# Exploring mutations in a minibinder for ribosomal protein bL9

The target is large ribosomal subunit protein bL9 from Moorella thermoacetica.

Target sequence: MKVILTADVAKLGNRGTLVEVSEGYARNYLLPRGLAVEATAGRLKELDLEKKRREKKENQELENARRQAARLDGAVVKITTRAGETGKLFGSVTNKEIAEAIKNTFQISLDRRKIDLKEPIKALGSYEVTLKLHPTVQAHLRVQVVAEGS

Starting binder sequence: SPEIDAVARFARAAFESGDPELQAEAEERFLELVGEYQEAGDEALMNELIHRYLEAEREGLRRHRRRRHQ

The two are predicted to dock like this:
Amino acid sequence: MKVILTADVAKLGNRGTLVEVSEGYARNYLLPRGLAVEATAGRLKELDLEKKRREKKENQELENARRQAARLDGAVVKITTRAGETGKLFGSVTNKEIAEAIKNTFQISLDRRKIDLKEPIKALGSYEVTLKLHPTVQAHLRVQVVAEGS
Amino acid sequence: SPEIDAVARFARAAFESGDPELQAEAEERFLELVGEYQEAGDEALMNELIHRYLEAEREGLRRHRRRRHQ
């Protein structure tokens, strides 16, 4: 008998998985206890469609991350800001400014959380920043912070 | 089967006690052994285990309710 687990069951599987079990296990224990529901043809079809949609979405996200990495890895973005004569910034450059620079230069809207910056940039210079575009995809961006001038 | 006997005896005692921790352990032992029989394809042993466990639960709960009314 095929059932869909509605809770984690030891040695059988996690919530939401389809498993095949003996009729007795299902009818005498799993179904009465609310640990599973019978896997009808309609539920099996819905589960398969959901799986396919999730896999397609995951593949699209991975492909998009790879395209972004191909454009961003080894690339340079310039951030123009105000600085004193010593090269110290009047403010700072954060993930926000880096994300805006990426959007303006490459037309890529990137979540600030994907930008690995341990502390705000407070001086002119060249900085390497890691972009965590996907759990398996990274890019290394060079951020050039330059003084506002004429 | 000595394994089924052990699971059933522990379950009866656990449900008779009314102790939630012992009851959780009894269920854990039951599910572990059911999983082993399921993986091995031992349907006859699995059905016996399920029957024995449910019987032990009923009897243990019955004895617990009797004790509580004293």
């Amino acid at each position: 008998m095929k059932v869909i687990l509605t809770a984690d069951v030891a040695k059988l599987g996690n919530r939401g998985t389809l498993v095949e079990v003996s009729e007795g296990y299902a009818r005498n224990y799993l179904l009465p206890r609310g640990l599973a529901v019978e896997a009808t043809a309609g539920r099996l079809k819905e589960l398969d469609l959901e799986k396919k949609r999730r896999e397609k979405k995951e593949n699209q996200e991975l492909e998009n991350a790879r395209r972004q990495a191909a454009r961003l890895d080894g690339a340079v973005v310039k951030i123009t800001t105000r600085a004193g004569e010593t090269g110290k910034l009047f403010g700072s450059v954060t993930n926000k400014e880096i994300a805006e620079a990426i959007k303006n230069t490459f037309q890529i809207s990137l979540d600030r959380r994907k930008i690995d910056l341990k502390e705000p940039i407070k001086a002119l210079g060249s900085y390497e920043v890691t972009l965590k575009l996907h759990p398996t995809v990274q890019a290394h961006l060079r951020v050039q912070v330059v003084a506002e001038g004429s | 089967s000595p394994e089924i006997d052990a699971v059933a005896r522990f379950a009866r005692a656990a449900f008779e006690s009314g102790d939630p921790e012992l009851q959780a352990e009894a269920e854990e032992r039951f599910l572990e052994l059911v999983g082993e029989y399921q993986e091995a394809g031992d349907e006859a042993l699995m059905n016996e285990l399920i029957h024995r466990y449910l019987e032990a639960e009923r009897e243990g709960l019955r004895r617990h309710r009797r004790r509580r009314h004293q």

All structures and effects on binding here are computed predictions, not measurements.

## Trial 1: F30V+L54Y

On the binder's second helix, F30 rests against target Y29; on its third, L54 grazes target N28, Y29 and R33. Does F30V+L54Y make the binder stick better?

Prediction: No, it makes binding worse, so the starting design stays. The variant has no reliable placement on the target. Valine may cover less of the target ring, or tyrosine may crowd its surroundings.

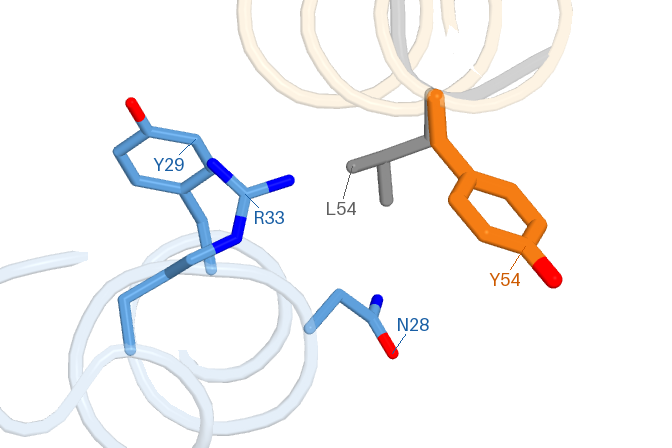
L54Y overlaid on the earlier pose, with the old side chain gray, the new one orange, and target N28, Y29 and R33 blue. Only one of the repeated predictions is pictured each time, with dashes for its possible hydrogen bonds; some don't hold up in repeat predictions, and the text doesn't count them.

## Trial 2: E43Q+L54K

In binder helix 3, E43 brushes target S22, while L54 lies near target N28, Y29 and R33. Does E43Q+L54K render the binder less effective?

Prediction: Yes, less effective, and both mutations are dropped. No dependable complex emerges. Lysine might repel target R33, though its effect cannot be separated from that of E43Q.

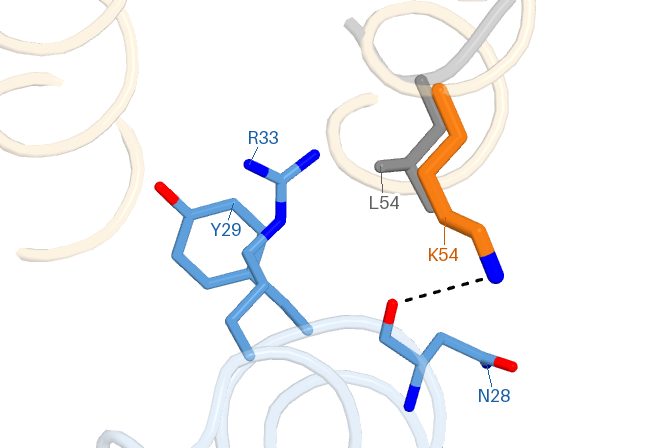
L54K beside target N28, Y29 and R33.

## Trial 3: L33Q

L33, in binder helix 2, makes no consistent target contact. If L33Q were the only change, would binding remain the same?

Prediction: Yes, about the same, so leucine stays. Glutamine also finds no lasting partner, although binder Q38 now meets target Y25. Position 33 probably lies outside the interface.

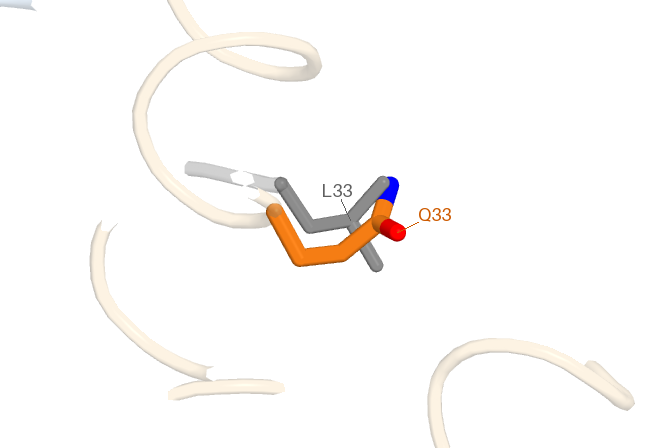
L33Q, with no target residue close enough to draw.

## Trial 4: G35K

G35, in binder helix 2, just reaches target K11. Does G35K improve the binder's hold?

Prediction: No, it weakens binding, and glycine stays. The binding arrangement is uncertain, but a long, positive side chain could crowd or repel the target lysine.

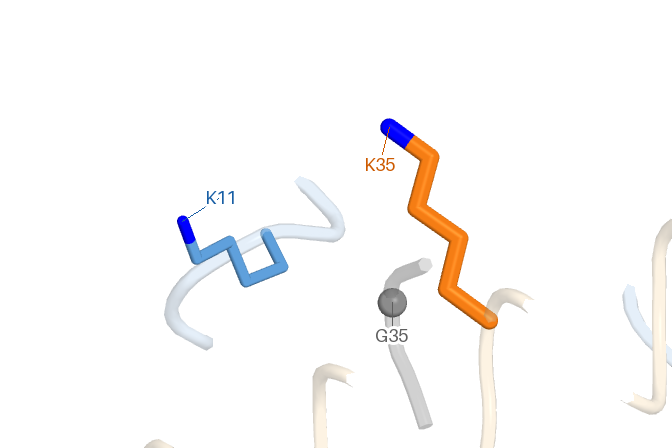
G35K next to target K11.

## Trial 5: F30E+I50L

Binder F30 and I50 lean on target Y29 and Y25, respectively. Does F30E+I50L make binding less effective?

Prediction: Yes, less effective; neither mutation is kept. The variant cannot be placed with confidence. Burying a charge beside a tyrosine ring may be costly, and leucine's different branching could also matter.

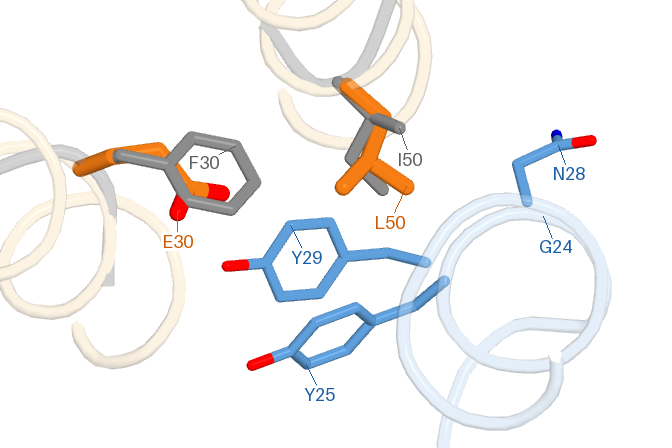
F30E+I50L overlaid on the earlier pose, with target G24, Y25, N28 and Y29.

## Trial 6: E32F

E32, in binder helix 2, lies against target K11. With E32F alone, would binding stay the same?

Prediction: No, it would increase, and E32F is carried forward. Phenylalanine keeps that contact, while binder M46 gains packing against target S22 and binder L54 against target Y29. Lysine has a long hydrocarbon stem beneath its charge, which plausibly suits an aromatic neighbor.

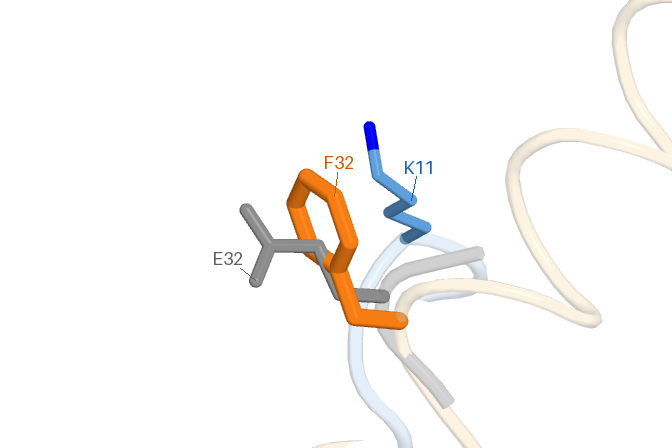
E32F beside target K11.

## Trial 7: L31K

In the best design so far, helix 2 residue L31 lightly touches target V9, A10, Y25 and Y29. Does L31K help the binder stick?

Prediction: No, it makes binding far worse, so leucine remains. No trustworthy pose results. These neighbors are largely nonpolar and probably offer a buried charge little compensation for losing water.

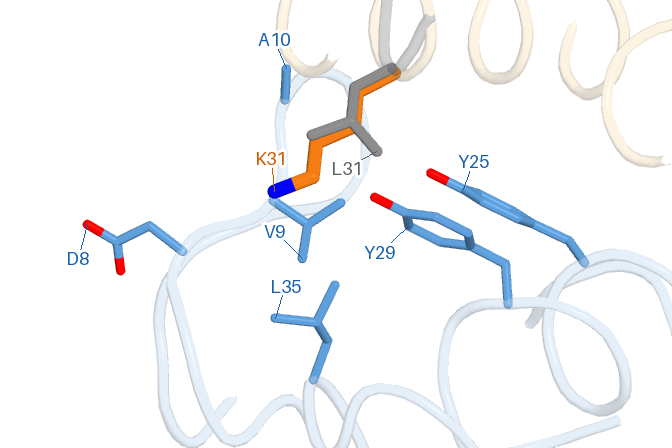
L31K among target D8, V9, A10, Y25, Y29 and L35.

## Trial 8: E27Y

E27, in binder helix 2, hydrogen-bonds to target Y29. Does E27Y leave the binder less effective?

Prediction: Yes, less effective, and glutamate stays. The new contacts are unclear. A bulky tyrosine may be unable to reproduce the carboxylate's hydrogen bond.

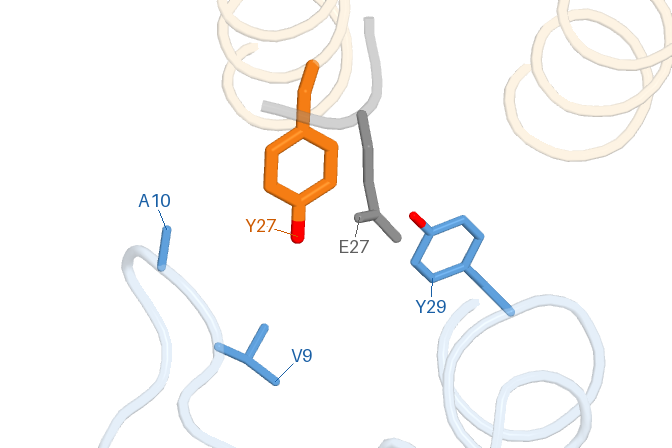
E27Y with target V9, A10 and Y29.

## Trial 9: M46Q

M46, in binder helix 3, nestles against target S22 and Y25. If M46Q were the only difference from the best design so far, would binding be unchanged?

Prediction: No, it would increase greatly, so M46Q joins E32F. Glutamine still meets target Y25 and adds a hydrogen bond to target S22, which binder E43 now also contacts. Binder Q38 loses its bond to the backbone of target E20. Glutamine seems to preserve methionine's reach while giving the serine a polar partner.

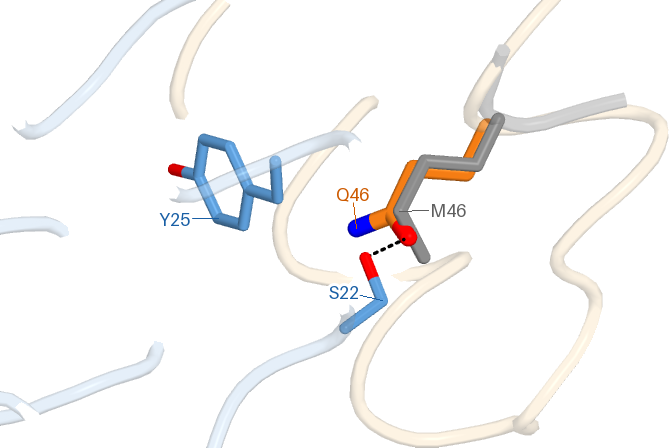
M46Q with target S22 and Y25.

## Trial 10: E36W+E57W

E36, in binder helix 2, skims target K11, and E57, in helix 3, forms a salt bridge with target R33. Does E36W+E57W strengthen binding?

Prediction: No, it makes binding much worse, and the pair is discarded. Each tryptophan packs against its predecessor's partner, and binder I50 reaches target N28. The added packing may not repay the lost salt bridge, though either mutation could be responsible.

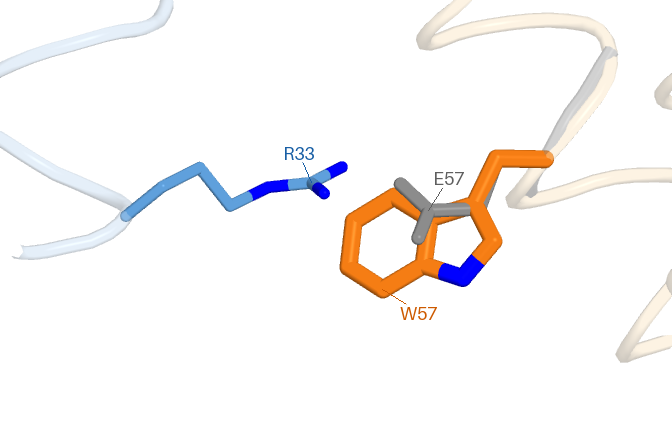
E57W beside target R33.

## Trial 11: Q46T

Binder Q46 hydrogen-bonds to target S22 and rests on target Y25. Does Q46T reduce the binder's effectiveness?

Prediction: Yes, it is less effective, so glutamine stays. Threonine hardly reaches either partner, and binder Q38 now packs against and hydrogen-bonds to target S22. Polarity alone appears insufficient at position 46 without length.

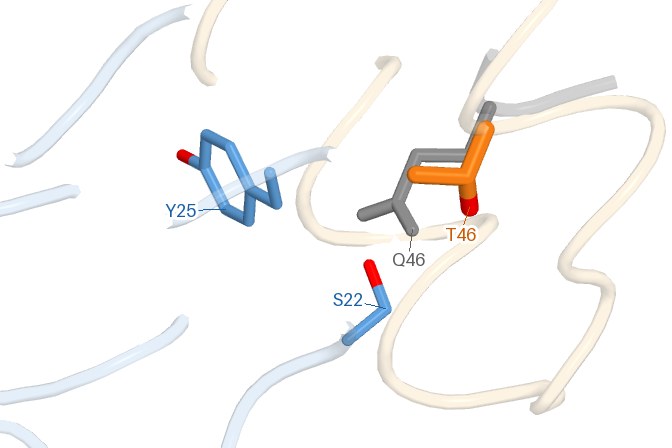
Q46T with target S22 and Y25.

## Trial 12: E36D

Binder E36 makes only glancing contact with target K11. Would binding hold steady with the shorter acid introduced by E36D?

Prediction: Yes, it would remain roughly the same, and E36 is retained. Aspartate forms a salt bridge with target K11 and binder F32 reaches target A10, but binder L31 loses its packing against target Y29. These changes may cancel, and salt bridges often add little when exposed to water.

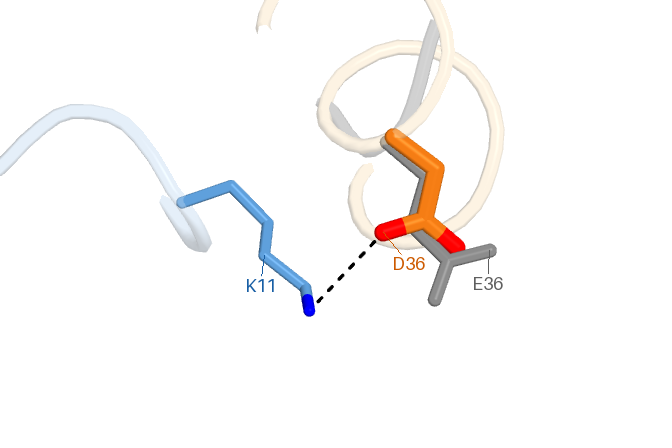
E36D next to target K11.

## Trial 13: Q38R+N47D

Q38, in binder helix 2, contacts target V21 and Y25 and hydrogen-bonds to the backbone of target S22. N47, in helix 3, grazes target G24. Does Q38R+N47D make the binder stick better?

Prediction: No, binding is far worse, and neither is kept. Arginine instead meets target L12 and bonds to the backbone of target E20; aspartate only brushes target S22 and G24. Binder L54 shifts from target Y29 to N28, and binder E36 replaces E39 against target K11. This rearrangement may explain the loss, but neither mutation is isolated.

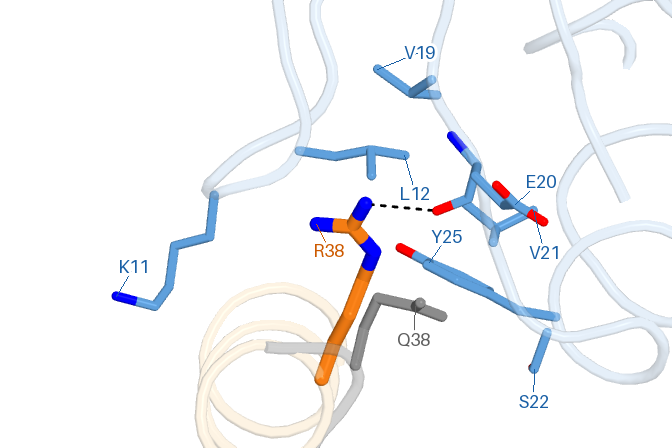
Q38R among target K11, L12, V19, E20, V21, S22 and Y25.

## Trial 14: G35D

Binder G35 sits in faint contact with target A10 and K11. Does G35D render the binder less effective?

Prediction: Yes, far less effective, so glycine remains. Aspartate presses against target K11, but binder E39 loses that contact, and binder Q38 and Q46 lose their packing against target Y25. Since side chains of either charge fare poorly here, limited room is the likely problem.

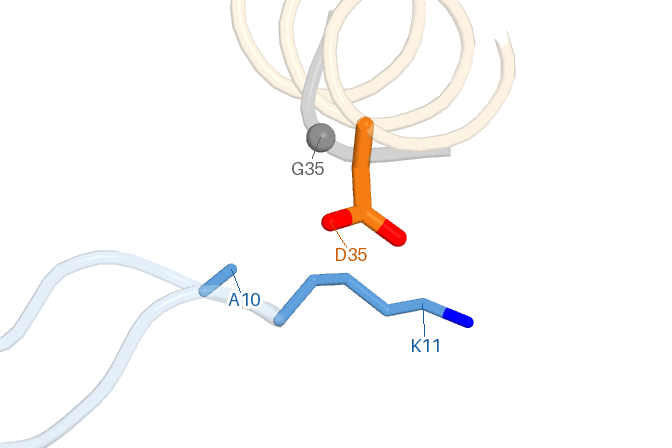
G35D with target A10 and K11.

## Trial 15: V34A+E39I

In binder helix 2, V34 lies against target Y25 and E39 against target K11. If V34A+E39I were the only difference, would binding remain the same?

Prediction: No, it would increase, and both mutations enter the best design so far. Each position keeps its partner, binder F30 gains contact with target Y25, and binder Q38 trades that tyrosine for target L12. Alanine may let the ring settle closer, and isoleucine may suit the lysine's stem; neither can be credited alone.

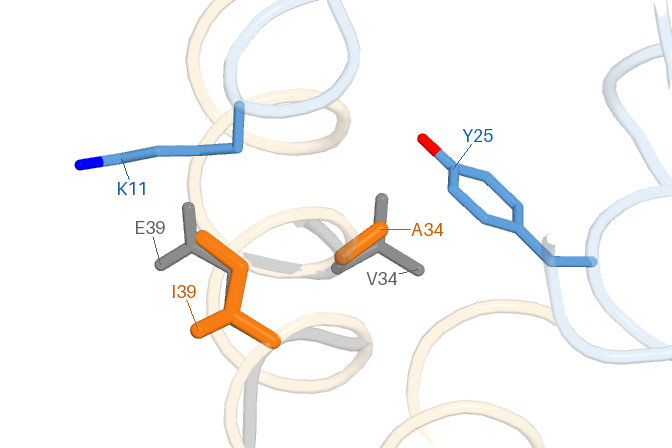
V34A+E39I with target K11 and Y25.

## Trial 16: I50T

I50, in binder helix 3, supports target Y25. Does I50T give the binder a better grip?

Prediction: No, it makes binding much worse, and isoleucine stays. Threonine still meets target Y25, but binder Y53 and L54 lose their packing against target Y29, and binder Q38 loses its bond to the target S22 backbone. Binder E27 gains packing against target Y29 and a salt bridge to target R33, while binder E36 pairs with target K11. These gains apparently cannot replace a snug nonpolar fit.

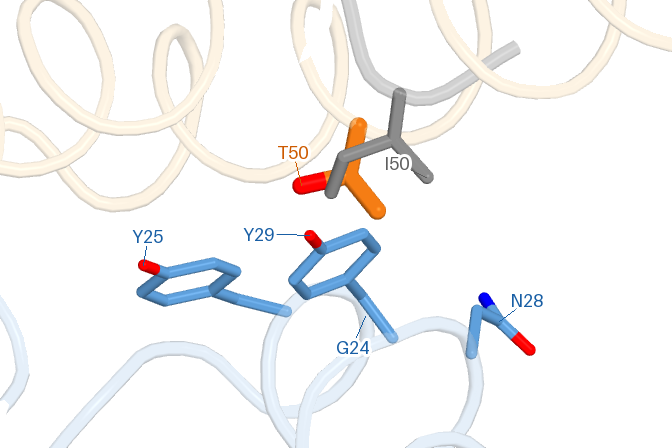
I50T among target G24, Y25, N28 and Y29.

## Trial 17: Q46W+Y53F

In binder helix 3, Q46 bonds to target S22 and contacts target Y25, while Y53 leans on target Y29. Does Q46W+Y53F make the binder less effective?

Prediction: Yes, far less effective, so both are dropped. No convincing bound arrangement appears. Tryptophan may be too bulky to fill glutamine's role, although removing the hydroxyl from binder Y53 could contribute.

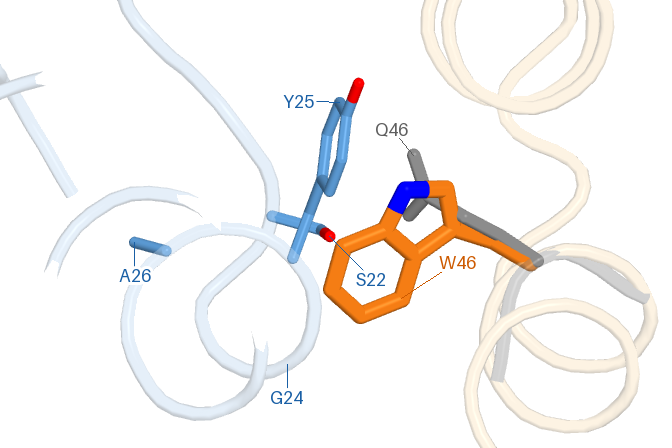
Q46W overlaid on the earlier pose, with target S22, G24, Y25 and A26.

## Trial 18: E27H+I39L

Binder E27 hydrogen-bonds to target Y29, and binder I39 rests on target K11. Would binding be unchanged by E27H+I39L?

Prediction: No, it would decrease, and neither is adopted. Histidine keeps the hydrogen bond and adds packing against target Y29, while leucine still meets target K11. The contacts do not explain the decline.

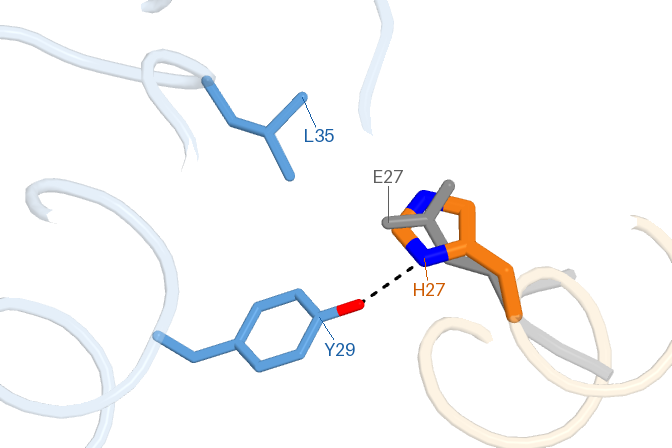
E27H with target Y29 and L35.

## The design with E32F+V34A+E39I+M46Q

The best design overall has a confidently modelled interface and is predicted to bind far better than the start.

Final sequence: SPEIDAVARFARAAFESGDPELQAEAEERFLFLAGEYQIAGDEALQNELIHRYLEAEREGLRRHRRRRHQ

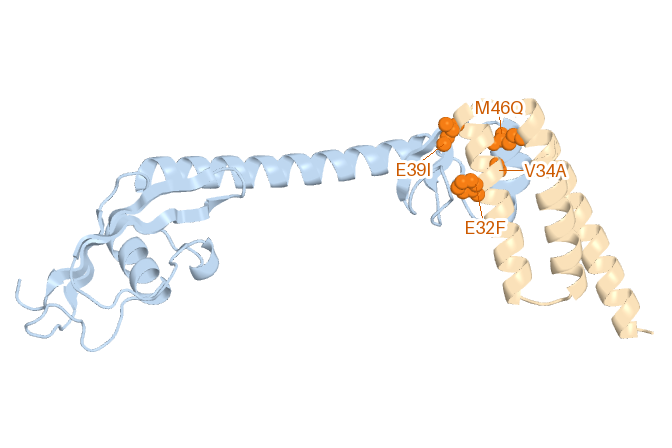
The final complex, with the target pale blue, the binder pale orange, and the E32F+V34A+E39I+M46Q side chains as orange spheres.

## What this target wants from a binder

The predictions favor largely nonpolar cover for target Y25 and Y29, supplied by binder F30, L31, A34, I50, Y53 and L54. Around target K11 they favor hydrophobic F32 and I39, the latter supported only together with A34, and a glycine at binder position 35.

The preferred polar groups have specific partners: binder Q46 reaches target S22, binder Q38 bonds to that serine's backbone, binder E27 bonds to target Y29, and binder E57 pairs with target R33.

On the binder, the predictions argue against lysine at 31, either charge at 35, tyrosine at 27, and threonine at 46 or 50. The tryptophans and the replacements at 30, 38 and 54 also look unfavorable, though that evidence comes only from paired mutations. Overall, preserving the fit around the target's tyrosines appears more valuable than adding salt bridges.